# Fitting a nanobody to a charged helix-turn-helix surface

A surface rich in arginine and lysine poses a chemical problem: its charges are comfortable in water, and a binder must compensate for the water it displaces. The site on this target, an HTH domain-containing protein from Paracoccus, mixes such charges with exposed nonpolar side chains.

Target sequence: MPYEPNGPGWKRGATSADAAAKIAPRAETLRQMALDALRAAGEPMTADEIAARLRMDRLSIRPRISELKSAGRVVDSGQRGKTQAGKNAVRWRIAGAGGANHG

Starting nanobody (VHH): QVQLQESGGGLVQAGGSLRLSCAASGTTFSIDDMGWYRQAPGKERELVAGISRGGRTNYADSVKSRFTISRDNAKNTVYLQMNSLKPEDTAVYYCAADTDTDDYTPYWGQGTQVTVSS

Predicted complex (target, then binder):
Amino acid sequence: MPYEPNGPGWKRGATSADAAAKIAPRAETLRQMALDALRAAGEPMTADEIAARLRMDRLSIRPRISELKSAGRVVDSGQRGKTQAGKNAVRWRIAGAGGANHG
Amino acid sequence: QVQLQESGGGLVQAGGSLRLSCAASGTTFSIDDMGWYRQAPGKERELVAGISRGGRTNYADSVKSRFTISRDNAKNTVYLQMNSLKPEDTAVYYCAADTDTDDYTPYWGQGTQVTVSS
């Protein structure tokens, strides 16, 4: 599906003018995107579910969730979901009722 | 719990090669995904290459065809063969591992410096 903007294998703006805009997001931005995804879903999610919603590789997002956990921004919800490989994993929720919006 | 020991970093001229190794120890838990990440000065820590327990690999676009990840499951060791090195590959390289019985947040090594001179 070469024209699908957010599908698997799709590449955003491959023209020379767009090359500079394709810089990988900074970790701070990725942490905020993960928090935003949790807020938008309205339910706890595994790191891999978050990655899927963001259309990002699980191995790029898992470290961001680990950082958010260490900072107290996300906590184990008590629920379990699935990794991409179908294994049980913690579903994370934002700490507190409506907690901090930025990392 | 899990301890990750990286080795193989160093200084190399552009066009050269290095092989990084990382052994996981300190647990009876099964190691699931393993990977290499890197962090250059002023940049984020980013995925370089990952490998599943079953051997499926994933690479950052910037290193495809030049880097090869592999693992020895019996030794819980992951390797990164780095060929055709470029100055932009200069970074601290971190090994990471996930376990089946954990929350699937990675355990990290201490990092090993790779410096590629032009």

All structures and binding effects here are inferred by computation rather than observed. Numbering runs sequentially along each chain, without an antibody scheme. Mutations always belong to the binder, and each trial is compared with the baseline, the best design so far.

## Trial 1: P106Q

Problem: P106, in the binder's CDR3 loop, rests against target R62 and P63. Is the nanobody a worse binder after P106Q?

Solution: Yes, it is predicted to bind worse, and no reliable pose emerges. Glutamine may be too long for this spot.

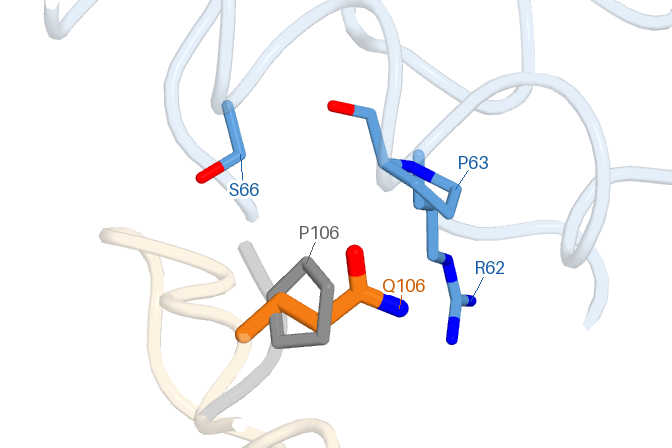
P106Q is laid onto the baseline pose, with the old side chain gray, the new one orange, and target R62, P63 and S66 blue. Each close-up shows one of several predicted models, with close polar atoms joined by dashes; some don't hold up in repeat predictions, and the text doesn't count them.

## Trial 2: N58F

Problem: N58 in CDR2 hydrogen-bonds to target D57. Does N58F leave binding better or worse?

Solution: Neither; predicted binding is about equal, so N58 stays. Phenylalanine packs against target D57, and in a shifted pose target R62 gains a salt bridge with binder D32 but loses contact with binder P106. These changes may cancel.

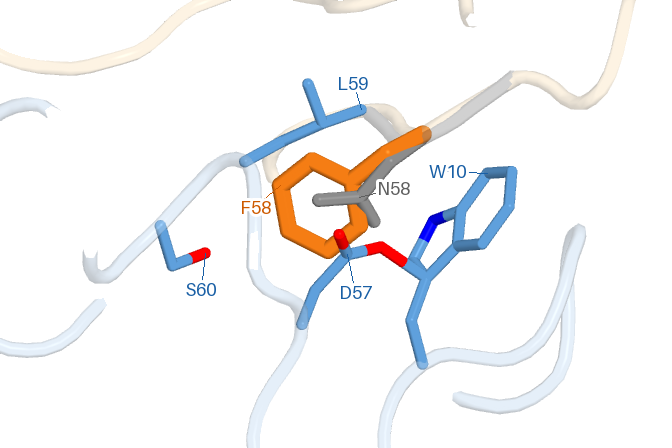
N58F appears with target W10, D57, L59 and S60, the old binder laid onto the new pose.

## Trial 3: D32W+D100G

Problem: D32 in CDR1 has no lasting contact, and D100 in CDR3 grazes target K87. Is D32W+D100G a gain, a loss or neutral?

Solution: A predicted loss, with the binder's placement uncertain. Removing two acids may weaken attraction to this basic surface.

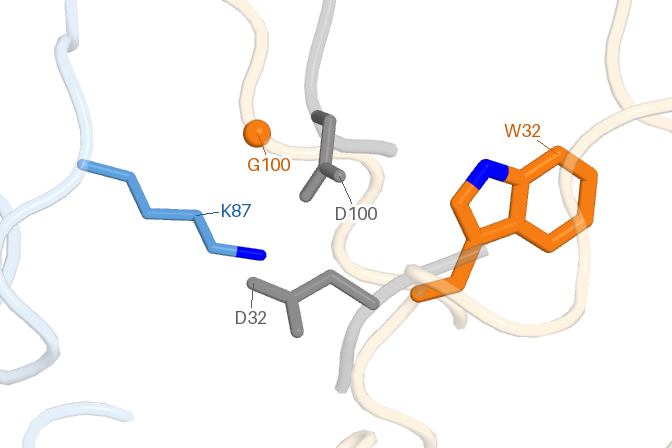
D32W+D100G is laid onto the baseline pose near target K87.

## Trial 4: D32S+D103N

Problem: D32 lacks a steady partner, while D103 in CDR3 forms a salt bridge with target K69 and touches target W92. Would D32S+D103N be a gain or a loss?

Solution: A loss in the model, which settles on no pose. Both replacements are polar but neutral, suggesting that polarity cannot replace charge at one or both positions.

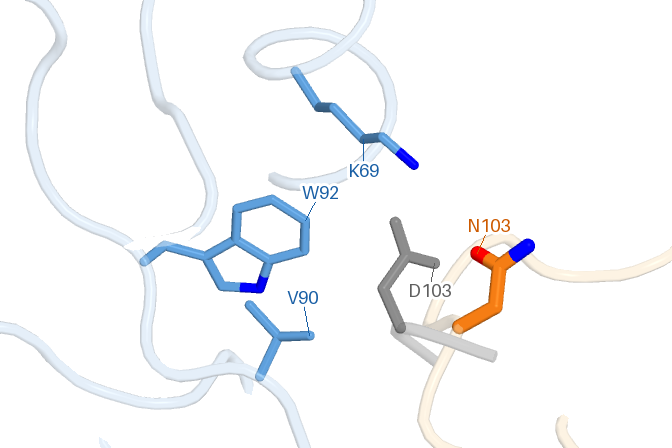
D103N is shown with target K69, V90 and W92.

## Trial 5: G54S+P106G

Problem: G54 in CDR2 makes no steady contact, and P106 lies against target R62 and P63. Does G54S+P106G tighten or loosen the modelled complex?

Solution: It tightens the modelled complex and becomes the baseline. Neither new residue holds the target, but the pose shifts: binder D32 reaches target A85 and forms a salt bridge with target K87, which also hydrogen-bonds to the backbone of binder S30. Glycine's flexibility may allow this, although neither mutation is tested alone.

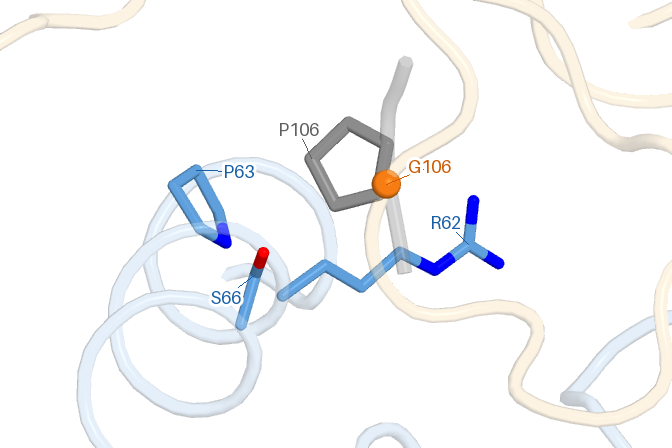
P106G is shown with target R62, P63 and S66.

## Trial 6: D32N+D102G

Problem: D32 engages target A85 and K87, while D102 in CDR3 skims target R80, A89 and V90. Can D32N+D102G be regarded as beneficial?

Solution: No, it is predicted to be highly detrimental, leaving no dependable pose. Asparagine cannot keep the salt bridge, and glycine removes another charge; either could matter.

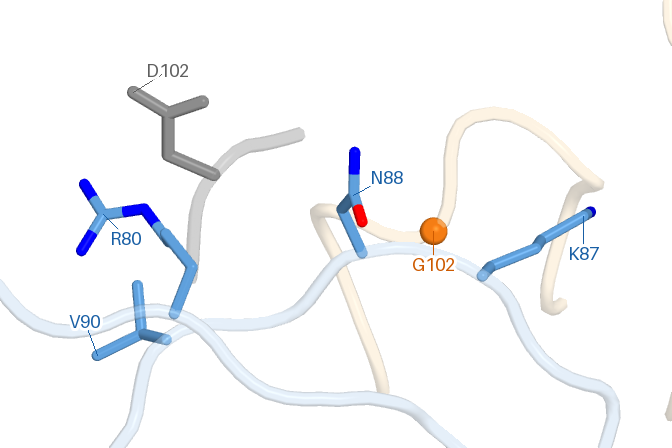
D102G is laid onto the baseline pose near target R80, K87, N88 and V90.

## Trial 7: I31V+D32L

Problem: I31 in CDR1 brushes target K87, while D32 pairs with that lysine and touches target A85. Is binding worse after I31V+D32L?

Solution: Yes, predicted binding is far worse, and the pose is unresolved. Leucine offers the lysine no countercharge, a plausible cause, though valine may contribute.

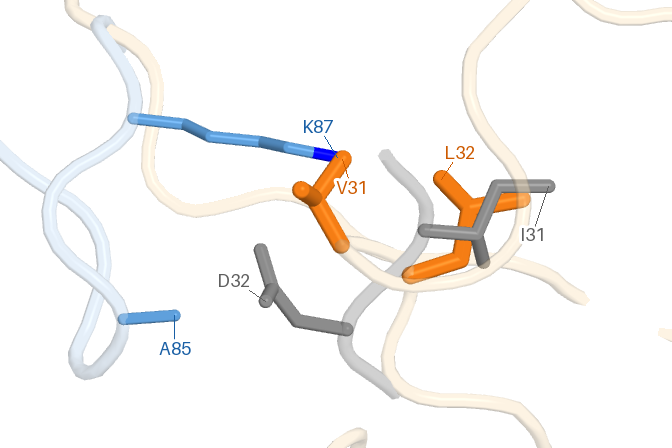
I31V+D32L is laid onto the baseline pose near target A85 and K87.

## Trial 8: S52N+N58G

Problem: In CDR2, S52 lightly touches target R58, and N58 hydrogen-bonds to target D57. Does S52N+N58G leave binding better or worse?

Solution: Much worse in the prediction, with no trustworthy pose. N58F gives up the same hydrogen bond without net cost, so losing the side chain altogether, or crowding at binder position 52, seems a likelier cause.

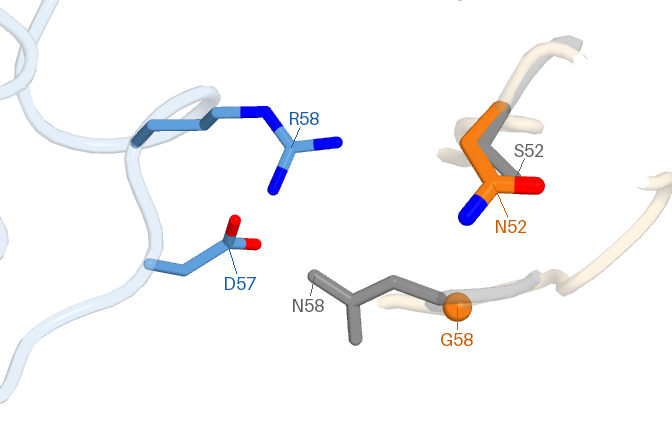
S52N+N58G is laid onto the baseline pose near target D57 and R58.

## Trial 9: G106T

Problem: G106 has no persistent contact. Is G106T a gain, a loss or neutral?

Solution: A large predicted gain, and the new baseline. Threonine packs against target P63, and its backbone hydrogen-bonds to target S66. A compact side chain probably helps seat the loop.

The pose shifts too. Binder D32 pairs with target R62 and binder E44 packs against target R26, while binder R53 nears the like charge of target K87. Binder S30, D32 and Y37 lose contacts with target K87, A85 and L59, respectively.

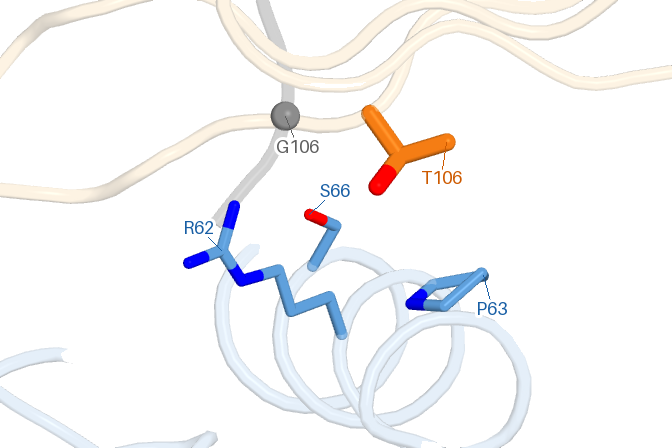
G106T is shown with target R62, P63 and S66.

## Trial 10: T105R+T106V

Problem: T105 in CDR3 grazes target S66 and K69, and T106 holds target P63 and S66. Would T105R+T106V be a gain or a loss?

Solution: A large computed loss, without a credible pose. Arginine may repel target K69, while valine keeps threonine's shape but lacks its hydroxyl. The effects cannot be separated.

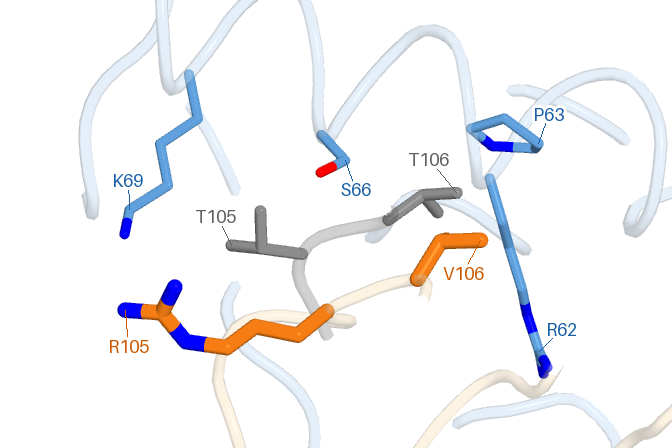
T105R+T106V is shown with target R62, P63, S66 and K69.

## Trial 11: T106I

Problem: T106 sits against target P63 and bonds through its backbone to target S66. Does T106I tighten or loosen the modelled complex?

Solution: It greatly loosens the modelled complex, leaving the placement unclear. Isoleucine branches like threonine but is larger and nonpolar, suggesting limited room or a preference for some polarity.

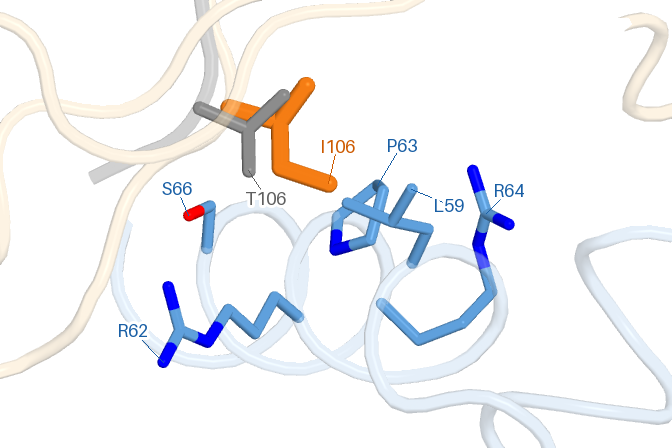
T106I is laid onto the baseline pose near target L59, R62, P63, R64 and S66.

## Trial 12: R53Y+T105P

Problem: R53 in CDR2 lies near positively charged target K87, and T105 skims target S66 and K69. Can R53Y+T105P be regarded as beneficial?

Solution: No, the model finds it strongly detrimental and gives no firm pose. Proline may distort CDR3, or tyrosine may fit poorly, outweighing any relief of repulsion.

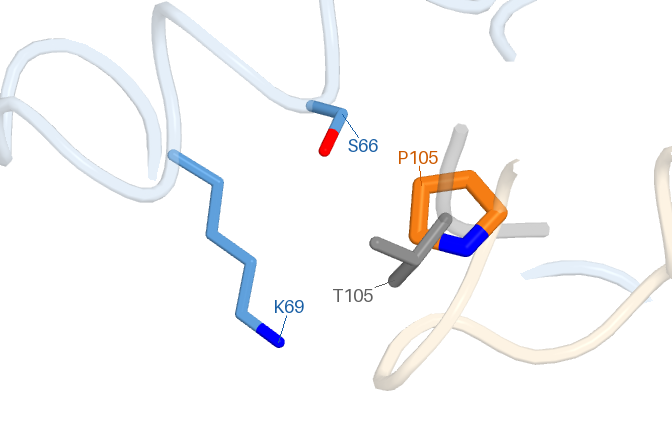
T105P is shown with target S66 and K69.

## Trial 13: D100Q+T105Y

Problem: D100 now forms a salt bridge with target K87, while T105 brushes target S66 and K69. Is binding worse after D100Q+T105Y?

Solution: Yes, it is predicted to be far worse. Glutamine only grazes target K87 and N88, while tyrosine packs against target K69 and hydrogen-bonds to target S70. The shifted pose breaks the bridges from binder D32 and D103 to target R62 and K69, respectively. Lost charge pairs probably outweigh the added contacts.

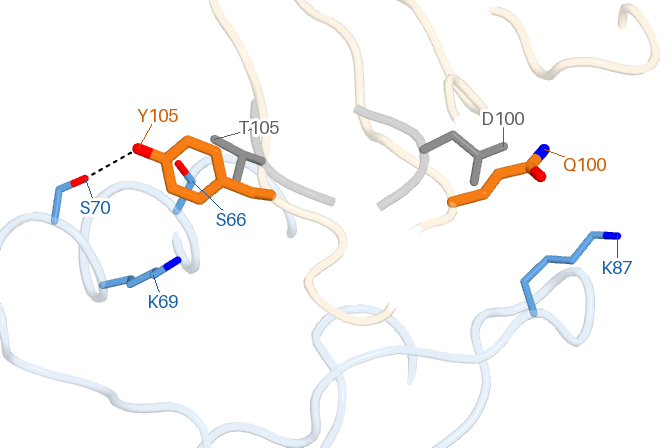
D100Q+T105Y is shown with target S66, K69, S70 and K87.

## Trial 14: D100L+T106S

Problem: D100 pairs with target K87, and T106 contacts target P63 and S66. Does D100L+T106S leave binding better or worse?

Solution: Far worse by computation, with no convincing pose. Leucine removes a charge, and serine lacks the methyl group that may help threonine pack. Either could be responsible.

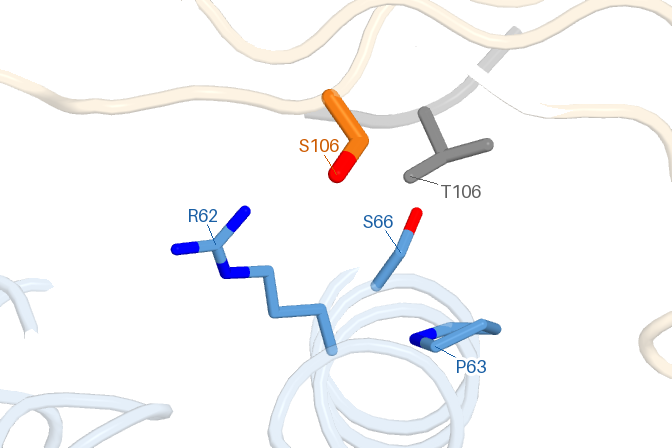
T106S is shown with target R62, P63 and S66.

## Trial 15: D33N+Y104M

Problem: D33 in CDR1 bridges target R58 and R62 and touches target L59. Y104 in CDR3 lies against target R62, T83 and A89 and hydrogen-bonds to the target's N88 backbone. Is D33N+Y104M a gain, a loss or neutral?

Solution: A large predicted loss. Asparagine retains only target L59, and methionine only target R62 and T83. As the pose moves, binder D98 also loses its bridge to target R62, and framework residues L47 and W108 lose their packing. Stripping the target arginines of partners likely contributes.

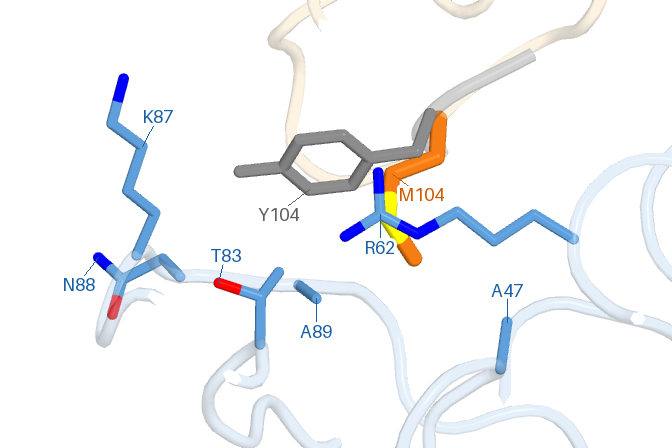
Y104M is shown with target A47, R62, T83, K87, N88 and A89.

## Trial 16: D33E+D100N

Problem: D33 pairs with target R58 and R62 beside target L59, and D100 pairs with target K87. Would D33E+D100N be a gain or a loss?

Solution: A large modelled loss. In an altered pose, glutamate keeps target R58 and L59 but misses target R62, while asparagine makes no lasting contact. The two lost bridges suggest that reach may matter alongside charge.

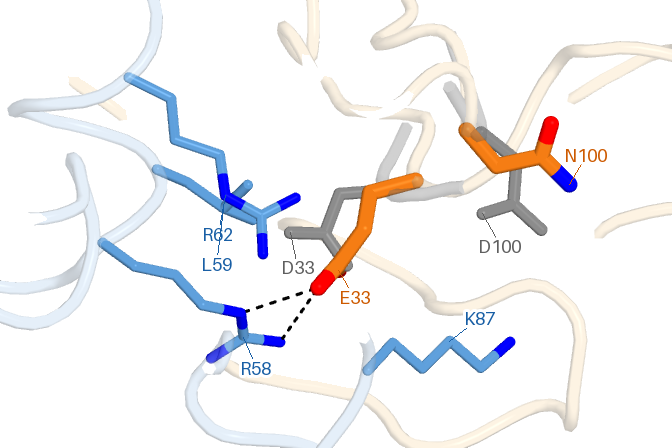
D33E+D100N is shown with target R58, L59, R62 and K87.

## Trial 17: D32E

Problem: D32 forms a salt bridge with target R62. Does D32E tighten or loosen the modelled complex?

Solution: It loosens the modelled complex. Glutamate pairs with target K87 instead, and the pose shifts, bringing binder D102 against target A89. Charge is unchanged, so the extra methylene probably steers the acid to a less useful position.

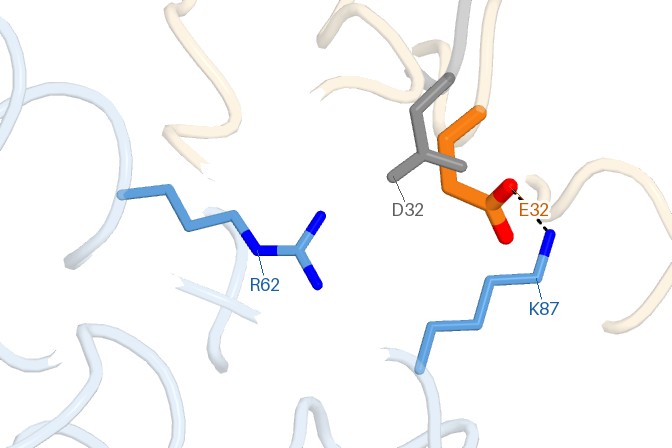
D32E is shown with target R62 and K87.

## Trial 18: Y104E

Problem: Y104 contacts target R62, T83, A89 and the backbone of N88. Can Y104E be regarded as beneficial?

Solution: No, it is predicted to be very detrimental, and no clear pose remains. Even among basic residues, an acid apparently cannot replace tyrosine's broad ring and hydrogen bond.

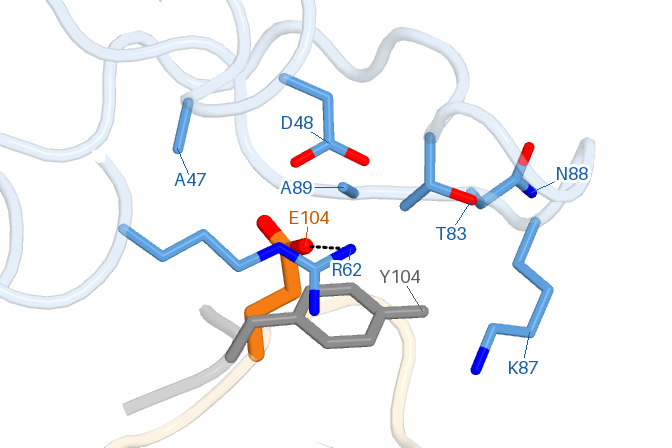
Y104E is shown with target A47, D48, R62, T83, K87, N88 and A89.

## Trial 19: R53Q+T105A

Problem: R53 lies near positively charged target K87, and T105 skims target S66 and K69. Is binding worse after R53Q+T105A?

Solution: No, predicted binding is better, and both mutations are kept. Glutamine hydrogen-bonds to target K87, while alanine just brushes target S66. Exchanging repulsion for a hydrogen bond is a plausible reason, but alanine's share is unknown.

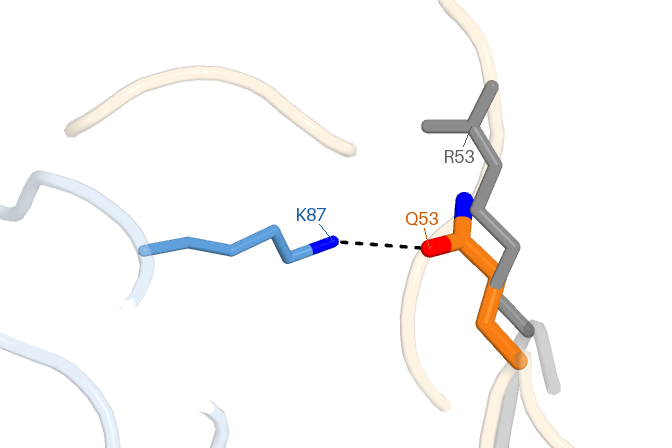
R53Q is shown with target K87.

## R53Q+G54S+T105A+P106T together

The best design carries these four mutations and is predicted to bind far better than the starting nanobody, with a confidently modelled interface.

Final sequence: QVQLQESGGGLVQAGGSLRLSCAASGTTFSIDDMGWYRQAPGKERELVAGISQSGRTNYADSVKSRFTISRDNAKNTVYLQMNSLKPEDTAVYYCAADTDTDDYATYWGQGTQVTVSS

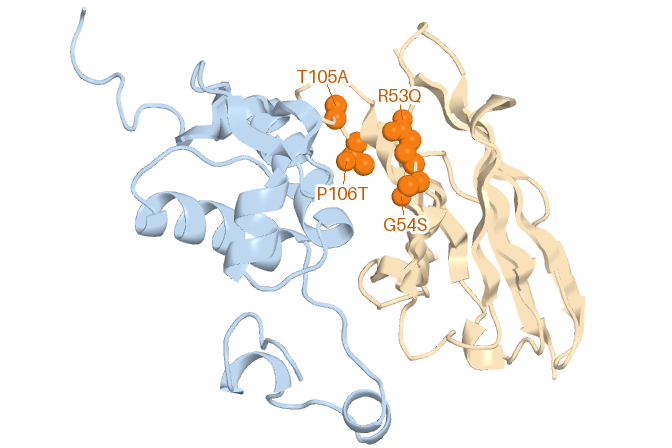
The final complex shows the target in pale blue, the binder in pale orange, and side chains that differ from the start as orange spheres.

The predictions favor precisely placed acids. Binder D32, D33 and D98 surround target R62, with D32 also reaching target K87 and D33 target R58. Binder D100, D102 and D103 pair with target K87, R80 and K69, respectively, and framework E44 and D61 with target R26 and K22.

They also favor tyrosine at binder position 104 and threonine at 106 for packing, supported by framework L47 and W108 against target L59 and P63. Neutral glutamine at 53 and small alanine at 105 are favored as a pair.

The predictions argue against lengthening binder D32, putting an acid at 104, or placing glutamine or isoleucine at 106. They also disfavor removing interface aspartates and putting bulky residues or proline at 105, although that evidence comes only from paired mutations.